# Reading the interface of a minibinder against a HicA toxin

A proline on a loop, beside a strand valine and isoleucine, marks this site on the target, a type II toxin-antitoxin system HicA family toxin from Bacillales. The binder is an 81-residue helical minibinder.

Target sequence: MGKQRTVREVIKALKKAGFVESPNHGNGTSHRRYISSTDPTKYADISVHGLGDTIAKGTLKSIERQSGVNLYPRLSLPLTS

Starting binder: NDGPLTPEEQERLTRLAARILYNITRTVKAQGMSRREIVALVRRVERAVRRRIPRRYAREALLDFLRSVREFNLDELAAAQ

Predicted starting complex, target first:
Amino acid sequence: MGKQRTVREVIKALKKAGFVESPNHGNGTSHRRYISSTDPTKYADISVHGLGDTIAKGTLKSIERQSGVNLYPRLSLPLTS
Amino acid sequence: NDGPLTPEEQERLTRLAARILYNITRTVKAQGMSRREIVALVRRVERAVRRRIPRRYAREALLDFLRSVREFNLDELAAAQ
Repeated sequence: MGKQRTVREVIKALKKAGFVESPNHGNGTSHRRYISSTDPTKYADISVHGLGDTIAKGTLKSIERQSGVNLYPRLSLPLTS
Repeated sequence: NDGPLTPEEQERLTRLAARILYNITRTVKAQGMSRREIVALVRRVERAVRRRIPRRYAREALLDFLRSVREFNLDELAAAQ
């Protein structure tokens, strides 16, 4: 298990934490902002060029500071079938 | 005005969306709403947006945002109780 996180994984973590993509008037940029449902002062800015793209560790730290969401997932390996 | 939103208008739109989302979440939590009640609440907000937001680009962006809340964030809103 590497330390890489993809754009898809980060967006999934933000959505699980109650963030929603902010409205956009269709300006065609790769920039997306996610806004918190529980704290209107918290947000996360993400550049999206491909959902499979990996995000640099420094960028992940910035997103964590903006959002207050822990984006480094706990190691959880369910042993179910 | 049918033109794209100015940066100032976009910022106001983002703040409005954050306030709407926060108010929805607070109401859901305070009343212990079911999923069906949450959908009904969001649809009422959509109707208000249609009546009260004359600026087409802002109106359509808010409606897309509210649809996303209804379709992709329902489980998280329901869990806020």

At the start, that proline, target P23, meets binder residues Q10, L13 and A17 of helix 1 and F65 of helix 3. Each round makes replacements in the baseline, the best binder so far, and is judged against it. All structures and changes in binding are computed predictions, unconfirmed by measurement.

## Round 1

What does F65->H do in helix 3?

Result: The replacement is predicted to be very harmful. F65 covers target V20, E21, S22, P23 and I35, whereas the histidine variant has no reliable placement. A smaller, more polar ring probably suits this largely nonpolar patch poorly.

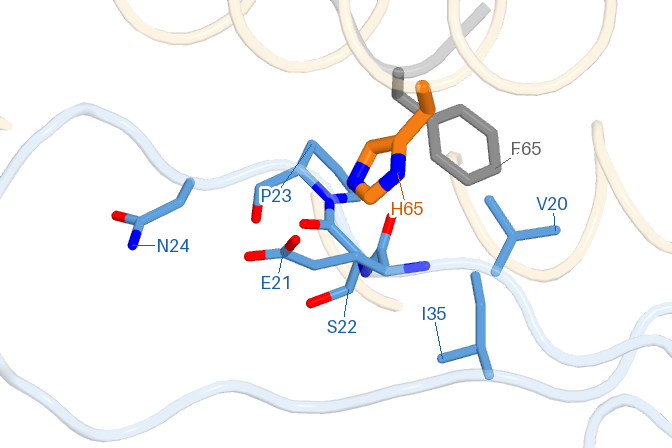
F65->H near target V20, P23 and I35, with the old side chain gray, the new one orange and target residues blue. Dashes in these pictures mark polar contacts in a single prediction; some don't hold up in repeat predictions, and the text doesn't count them.

## Round 2

How does helix 1 take L21->V, Y22->E and T25->Y?

Result: The set is predicted to be very harmful. In the baseline, L21 rests on target V20, I35 and S37, Y22 on target T38 and P40, and T25 hydrogen-bonds to the target's S37 backbone. The new contacts are uncertain. Reduced nonpolar coverage may matter, but no replacement can be blamed alone.

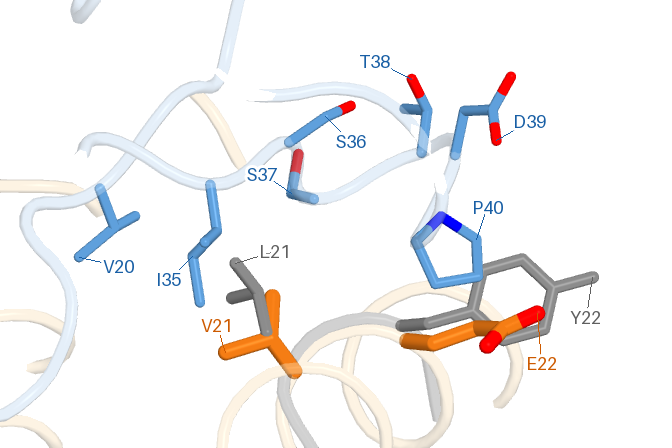
L21->V and Y22->E near target V20, I35 and P40.

## Round 3

What follows from R19->F and L21->K in helix 1, with E76->K in helix 3?

Result: Great harm is predicted, and no dependable complex emerges. Beforehand, R19 grazes target P40 and E76 lies against target K15 and K16. Lysine at 76 could repel those lysines, while lysine at 21 would bring charge to a nonpolar surface.

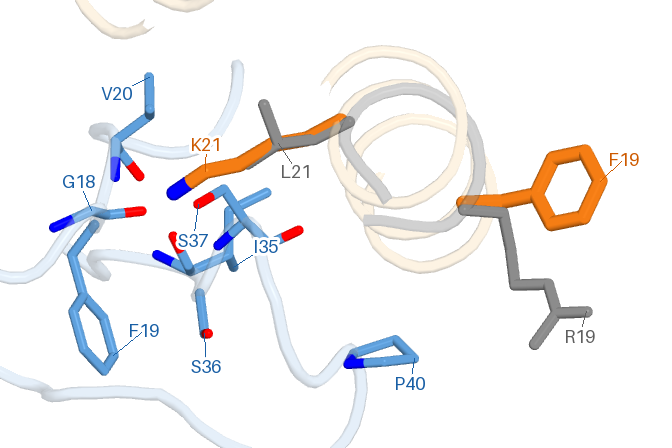
L21->K and R19->F near target V20, I35 and P40.

## Round 4

Does T14->S, which removes a methyl group in helix 1, matter?

Result: It is predicted to be very helpful and enters the baseline. T14 only brushes target S22, R33 and I35, but S14 hydrogen-bonds to the first two. Binder E11 also gains a salt bridge with target R33, and binder A18 reaches target I35. Losing the methyl plausibly lets the hydroxyl approach its partners.

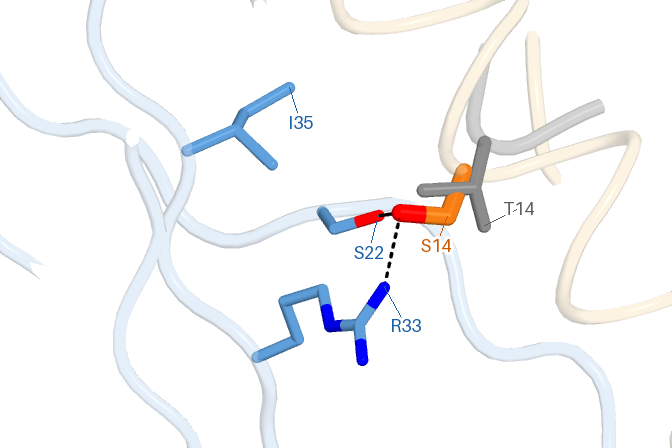
T14->S beside target S22, R33 and I35.

## Round 5

How do L5->M in the binder's opening loop, L21->I in helix 1 and V69->A in helix 3 fare?

Result: Together they are predicted to be very harmful. L5 and V69 only skim target H25 and V20, respectively, while L21 has fuller contact. The variant cannot be placed confidently. Isoleucine's branch near the backbone may fit badly, though this round does not isolate it.

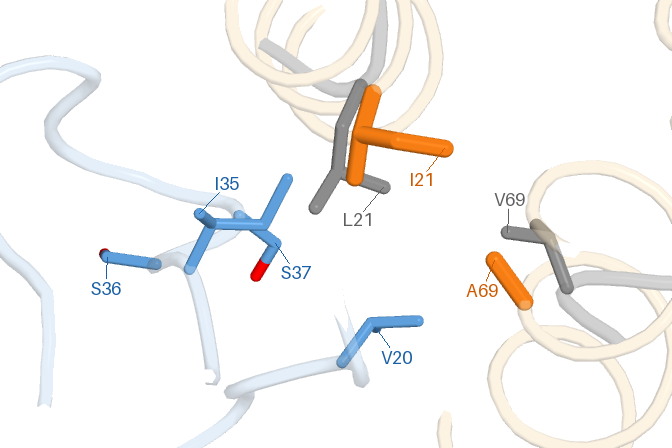
L21->I and V69->A near target V20, I35 and S37.

## Round 6

What about L5->F in the loop, A18->D in helix 1 and A61->K in helix 3?

Result: This combination is predicted to be very harmful, leaving the binding geometry unclear. In the baseline, A18 sits against target I35 and P40, and A61 against target H25. Larger, charged side chains may be hard to accommodate in either place.

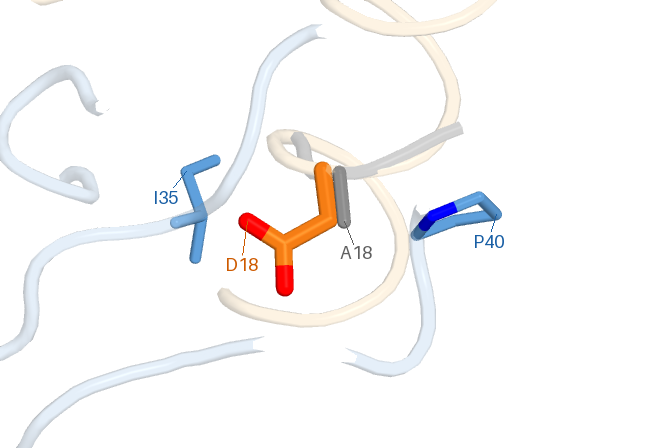
A18->D beside target I35 and P40.

## Round 7

What does F65->H do now that the binder carries S14?

Result: Again it is predicted to be very harmful. Phenylalanine's contacts with target V20 through P23 and I35 give way to an uncertain arrangement. The serine apparently cannot compensate.

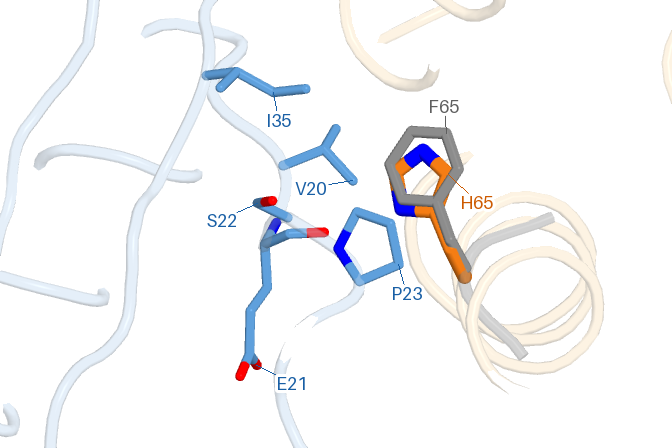
F65->H near target V20, S22, P23 and I35.

## Round 8

What is the effect of combining A18->I, L21->K and F65->I?

Result: The predicted effect is very harmful. All three original residues touch target I35, and the variant finds no convincing fit. Added bulk at 18, charge at 21 and loss of the ring at 65 could each contribute.

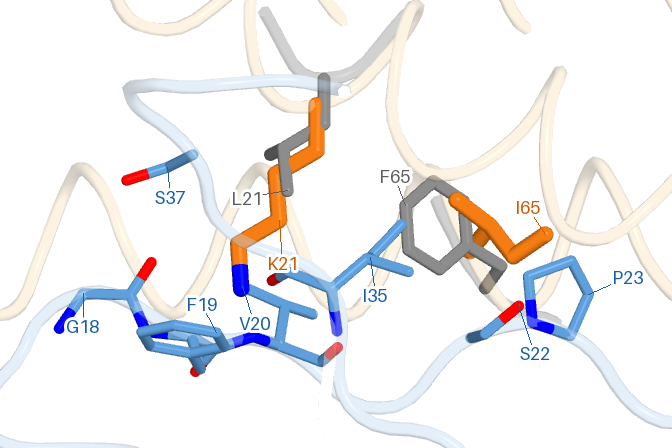
F65->I and L21->K near target V20, P23 and I35.

## Round 9

How does L21->F fare alone?

Result: It is predicted to be very harmful. F21 keeps leucine's contacts with target V20, I35 and S37 and adds S36. However, binder T25 loses its hydrogen bond to the target's S37 backbone, and binder F65 loses target S22. The ring may nudge its neighbours out of position, so touching more need not mean fitting better.

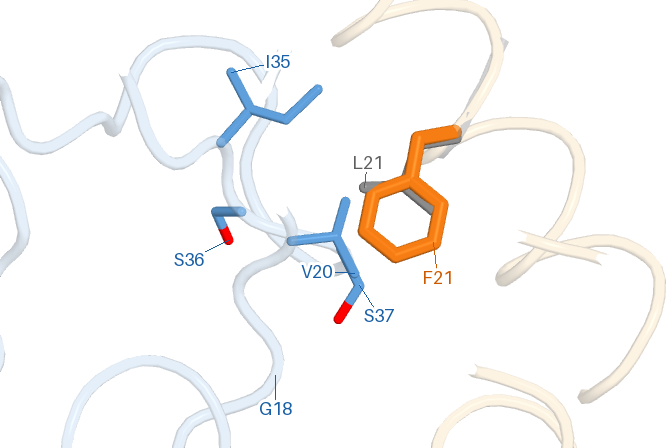
L21->F beside target V20, I35, S36 and S37.

## Round 10

What happens with L21->W, Y22->V and A61->V?

Result: The prediction is of great harm, with no trustworthy new contacts. Tryptophan may crowd the space leucine fills at target V20 and I35. The valines also remove a ring from beside target P40 and add bulk near target H25.

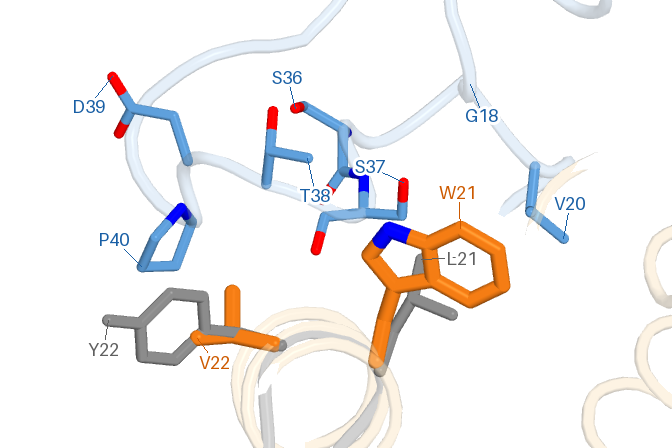
L21->W and Y22->V near target V20, S37 and P40.

## Round 11

How does the binder respond to A18->V and L21->Y, with E60->D in helix 3?

Result: These are predicted to be very harmful as a group. E60 has only a glancing contact with target H25, whereas A18 and L21 both lie against target I35. Enlarging both may cause crowding, though the variant's placement is unresolved.

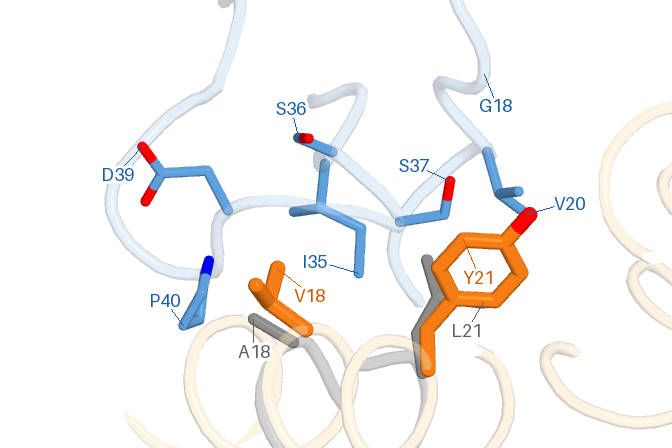
L21->Y and A18->V near target V20, I35 and P40.

## Round 12

What does S14->P do?

Result: Proline here is predicted to be very harmful, and no reliable complex is found. It lacks the hydroxyl with which serine can bond to target S22 and R33, and it may also distort helix 1.

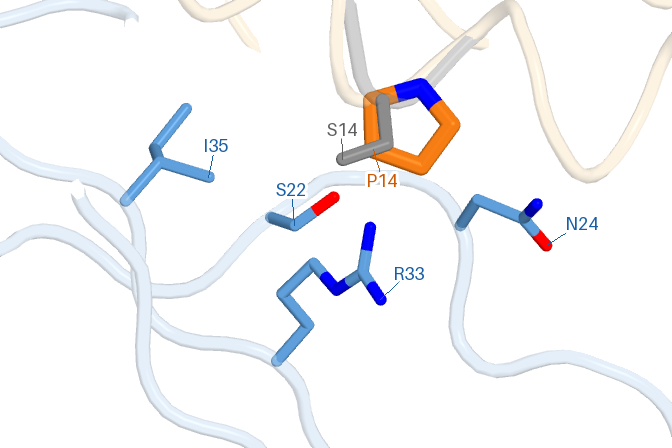
S14->P beside target S22, R33 and I35.

## Round 13

How does F65->L compare with the baseline?

Result: It is predicted to be very harmful. L65 retains target V20 and P23 but loses E21, S22 and I35, while binder A61 gains target P23. Nonpolar character alone seems insufficient without a broad ring.

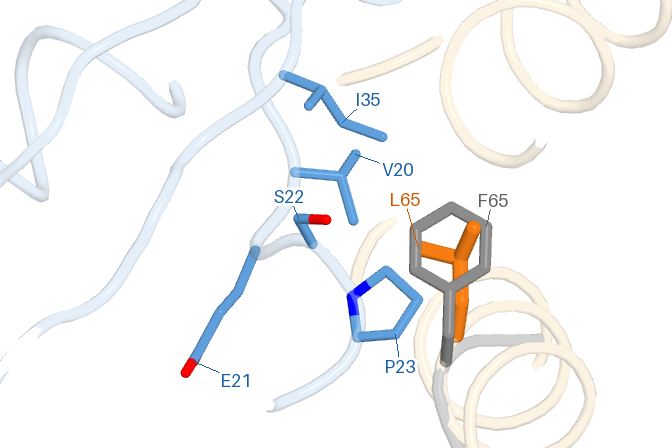
F65->L beside target V20, P23 and I35.

## Round 14

What comes of Q10->R, S14->P and L21->Y, all in helix 1?

Result: The trio is predicted to be very harmful, and its contacts cannot be assigned. In this baseline Q10 only grazes target N24 and G26. Proline could account for the outcome, as in round 12, so little is learned about the other replacements.

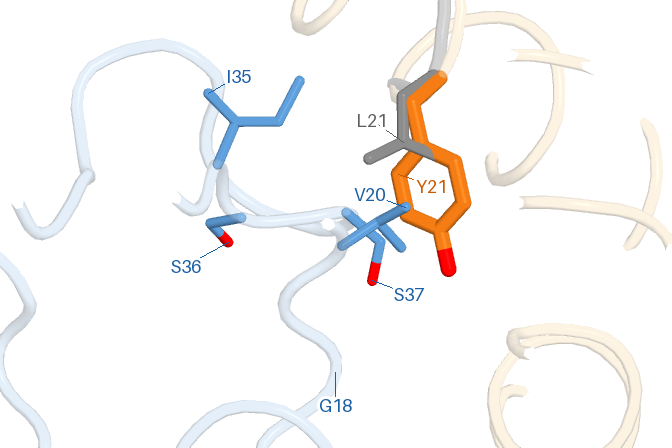
L21->Y near target V20, I35 and S37.

## Round 15

What do Y57->R, N73->H and E76->Q do in helix 3?

Result: They are predicted to be helpful, and all three join the baseline. Previously Y57 meets target H25, N73 meets target V20 and E76 brushes target K15; none of the new residues holds a steady contact. Instead, binder F72 settles against target G18, V20 and S37, while binder A18 loses target I35. The F72 contacts may explain the gain, but no single replacement can be credited.

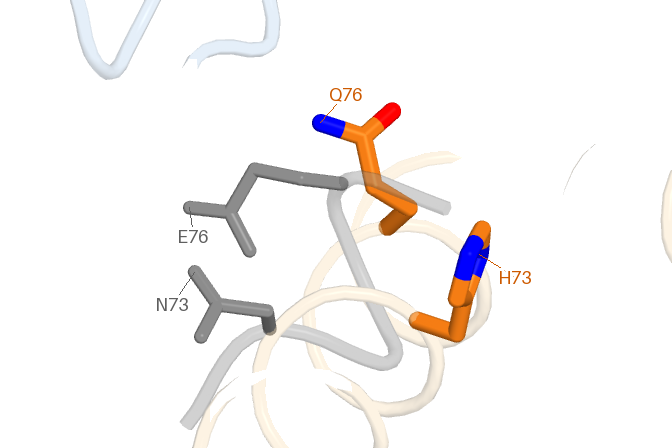
N73->H and E76->Q, with no target residue near enough to draw.

## Round 16

What about A40->R in helix 2, with H73->L and Q76->K?

Result: The set is predicted to be harmless but brings no gain, so the baseline stays. None of these positions steadily touches the target before or after. Binder T25 loses its hydrogen bond to target S37, suggesting that this loss alone does not explain round 9.

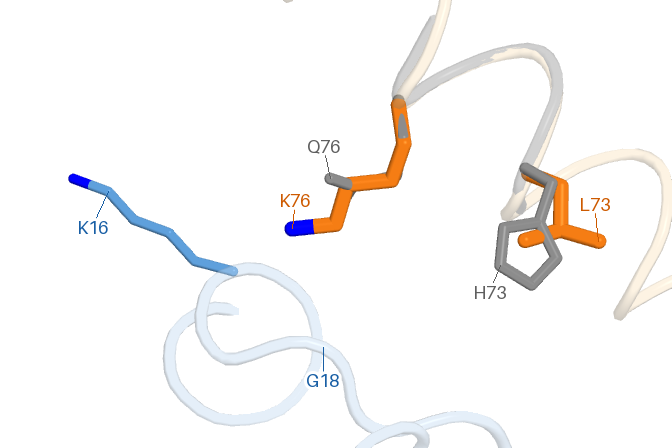
Q76->K and H73->L with target K16 and G18.

## Round 17

How does F65->W fare?

Result: Tryptophan is predicted to be harmless, roughly matching the baseline, which keeps F65. It trades packing against target V20, E21, P23 and I35 for packing against S22 and P23 plus a hydrogen bond to the E21 backbone. Given the histidine and leucine outcomes, a large aromatic face appears to be what matters.

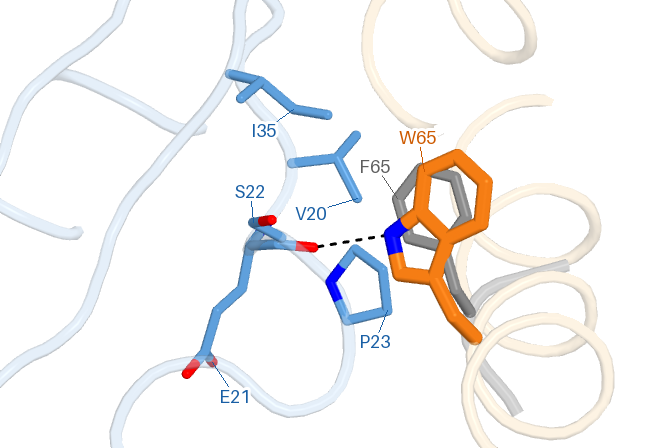
F65->W beside target E21, S22 and P23.

## Round 18

What follows from L5->S, S14->W and A18->M?

Result: The combination is predicted to be harmful. Position 5 exchanges its backbone hydrogen bond to target N27 for a bond and packing with target H25. W14 loses serine's bond to target R33, but lies against target S22, P23, H31 and R33 and bonds to the P23 backbone. M18 touches target I35 as well as P40, and binder L13 and R57 gain target H25. These added contacts do not explain the decline; the lost hydrogen bonds may contribute.

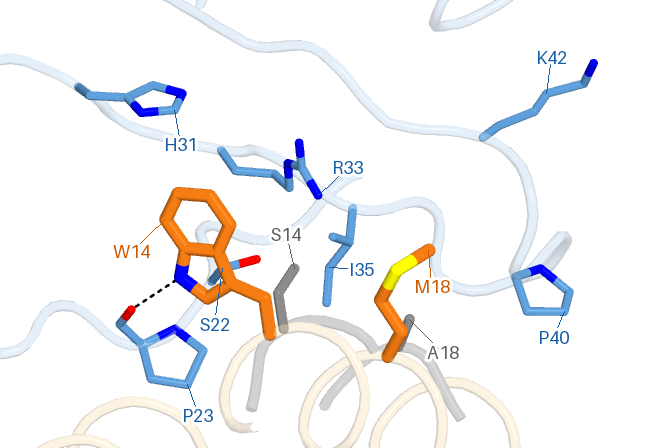
S14->W and A18->M near target P23, R33, I35 and P40.

## Round 19

What is the effect of L5->K, L21->V and F65->L?

Result: Together they are predicted to be very harmful. The baseline's contacts with target N27, V20, P23 and I35 give way to no dependable arrangement. Leucine at 65 may be reason enough, judging by round 13.

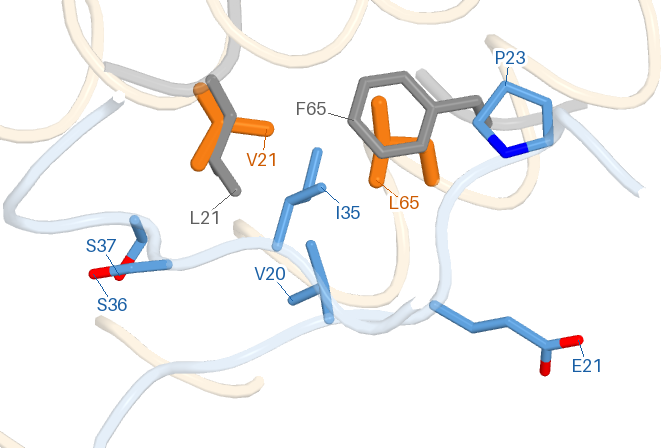
F65->L and L21->V near target V20, P23 and I35.

## The final design

The best design comes from round 15 and carries T14->S, Y57->R, N73->H and E76->Q. It is predicted to bind far better than the start.

Final binder: NDGPLTPEEQERLSRLAARILYNITRTVKAQGMSRREIVALVRRVERAVRRRIPRRRAREALLDFLRSVREFHLDQLAAAQ

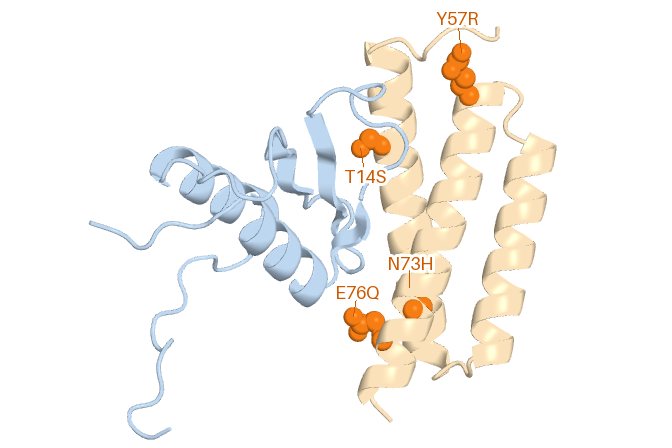
The final complex, with the target pale blue, the binder pale orange and side chains changed from the start as orange spheres.

## What this target wants

The predictions favor a closely fitted nonpolar centre: leucine at binder position 21 against target V20, I35 and S37, and phenylalanine or tryptophan at 65 over target P23. Beside it, they favor serine at 14, hydrogen-bonded to target R33, which also pairs with binder E11.

Around this centre, the best model places binder L13 and A17 on target P23, binder A18 and Y22 on target P40, binder T25 on target S37 and binder F72 on target G18, V20 and S37. None of these is tested alone. Positions 40, 73 and 76 appear more tolerant.

The predictions disfavor histidine or leucine at 65, proline at 14 and phenylalanine at 21. Other replacements at 21, and larger or charged residues at 18, also look unfavorable, though that evidence comes only from combinations.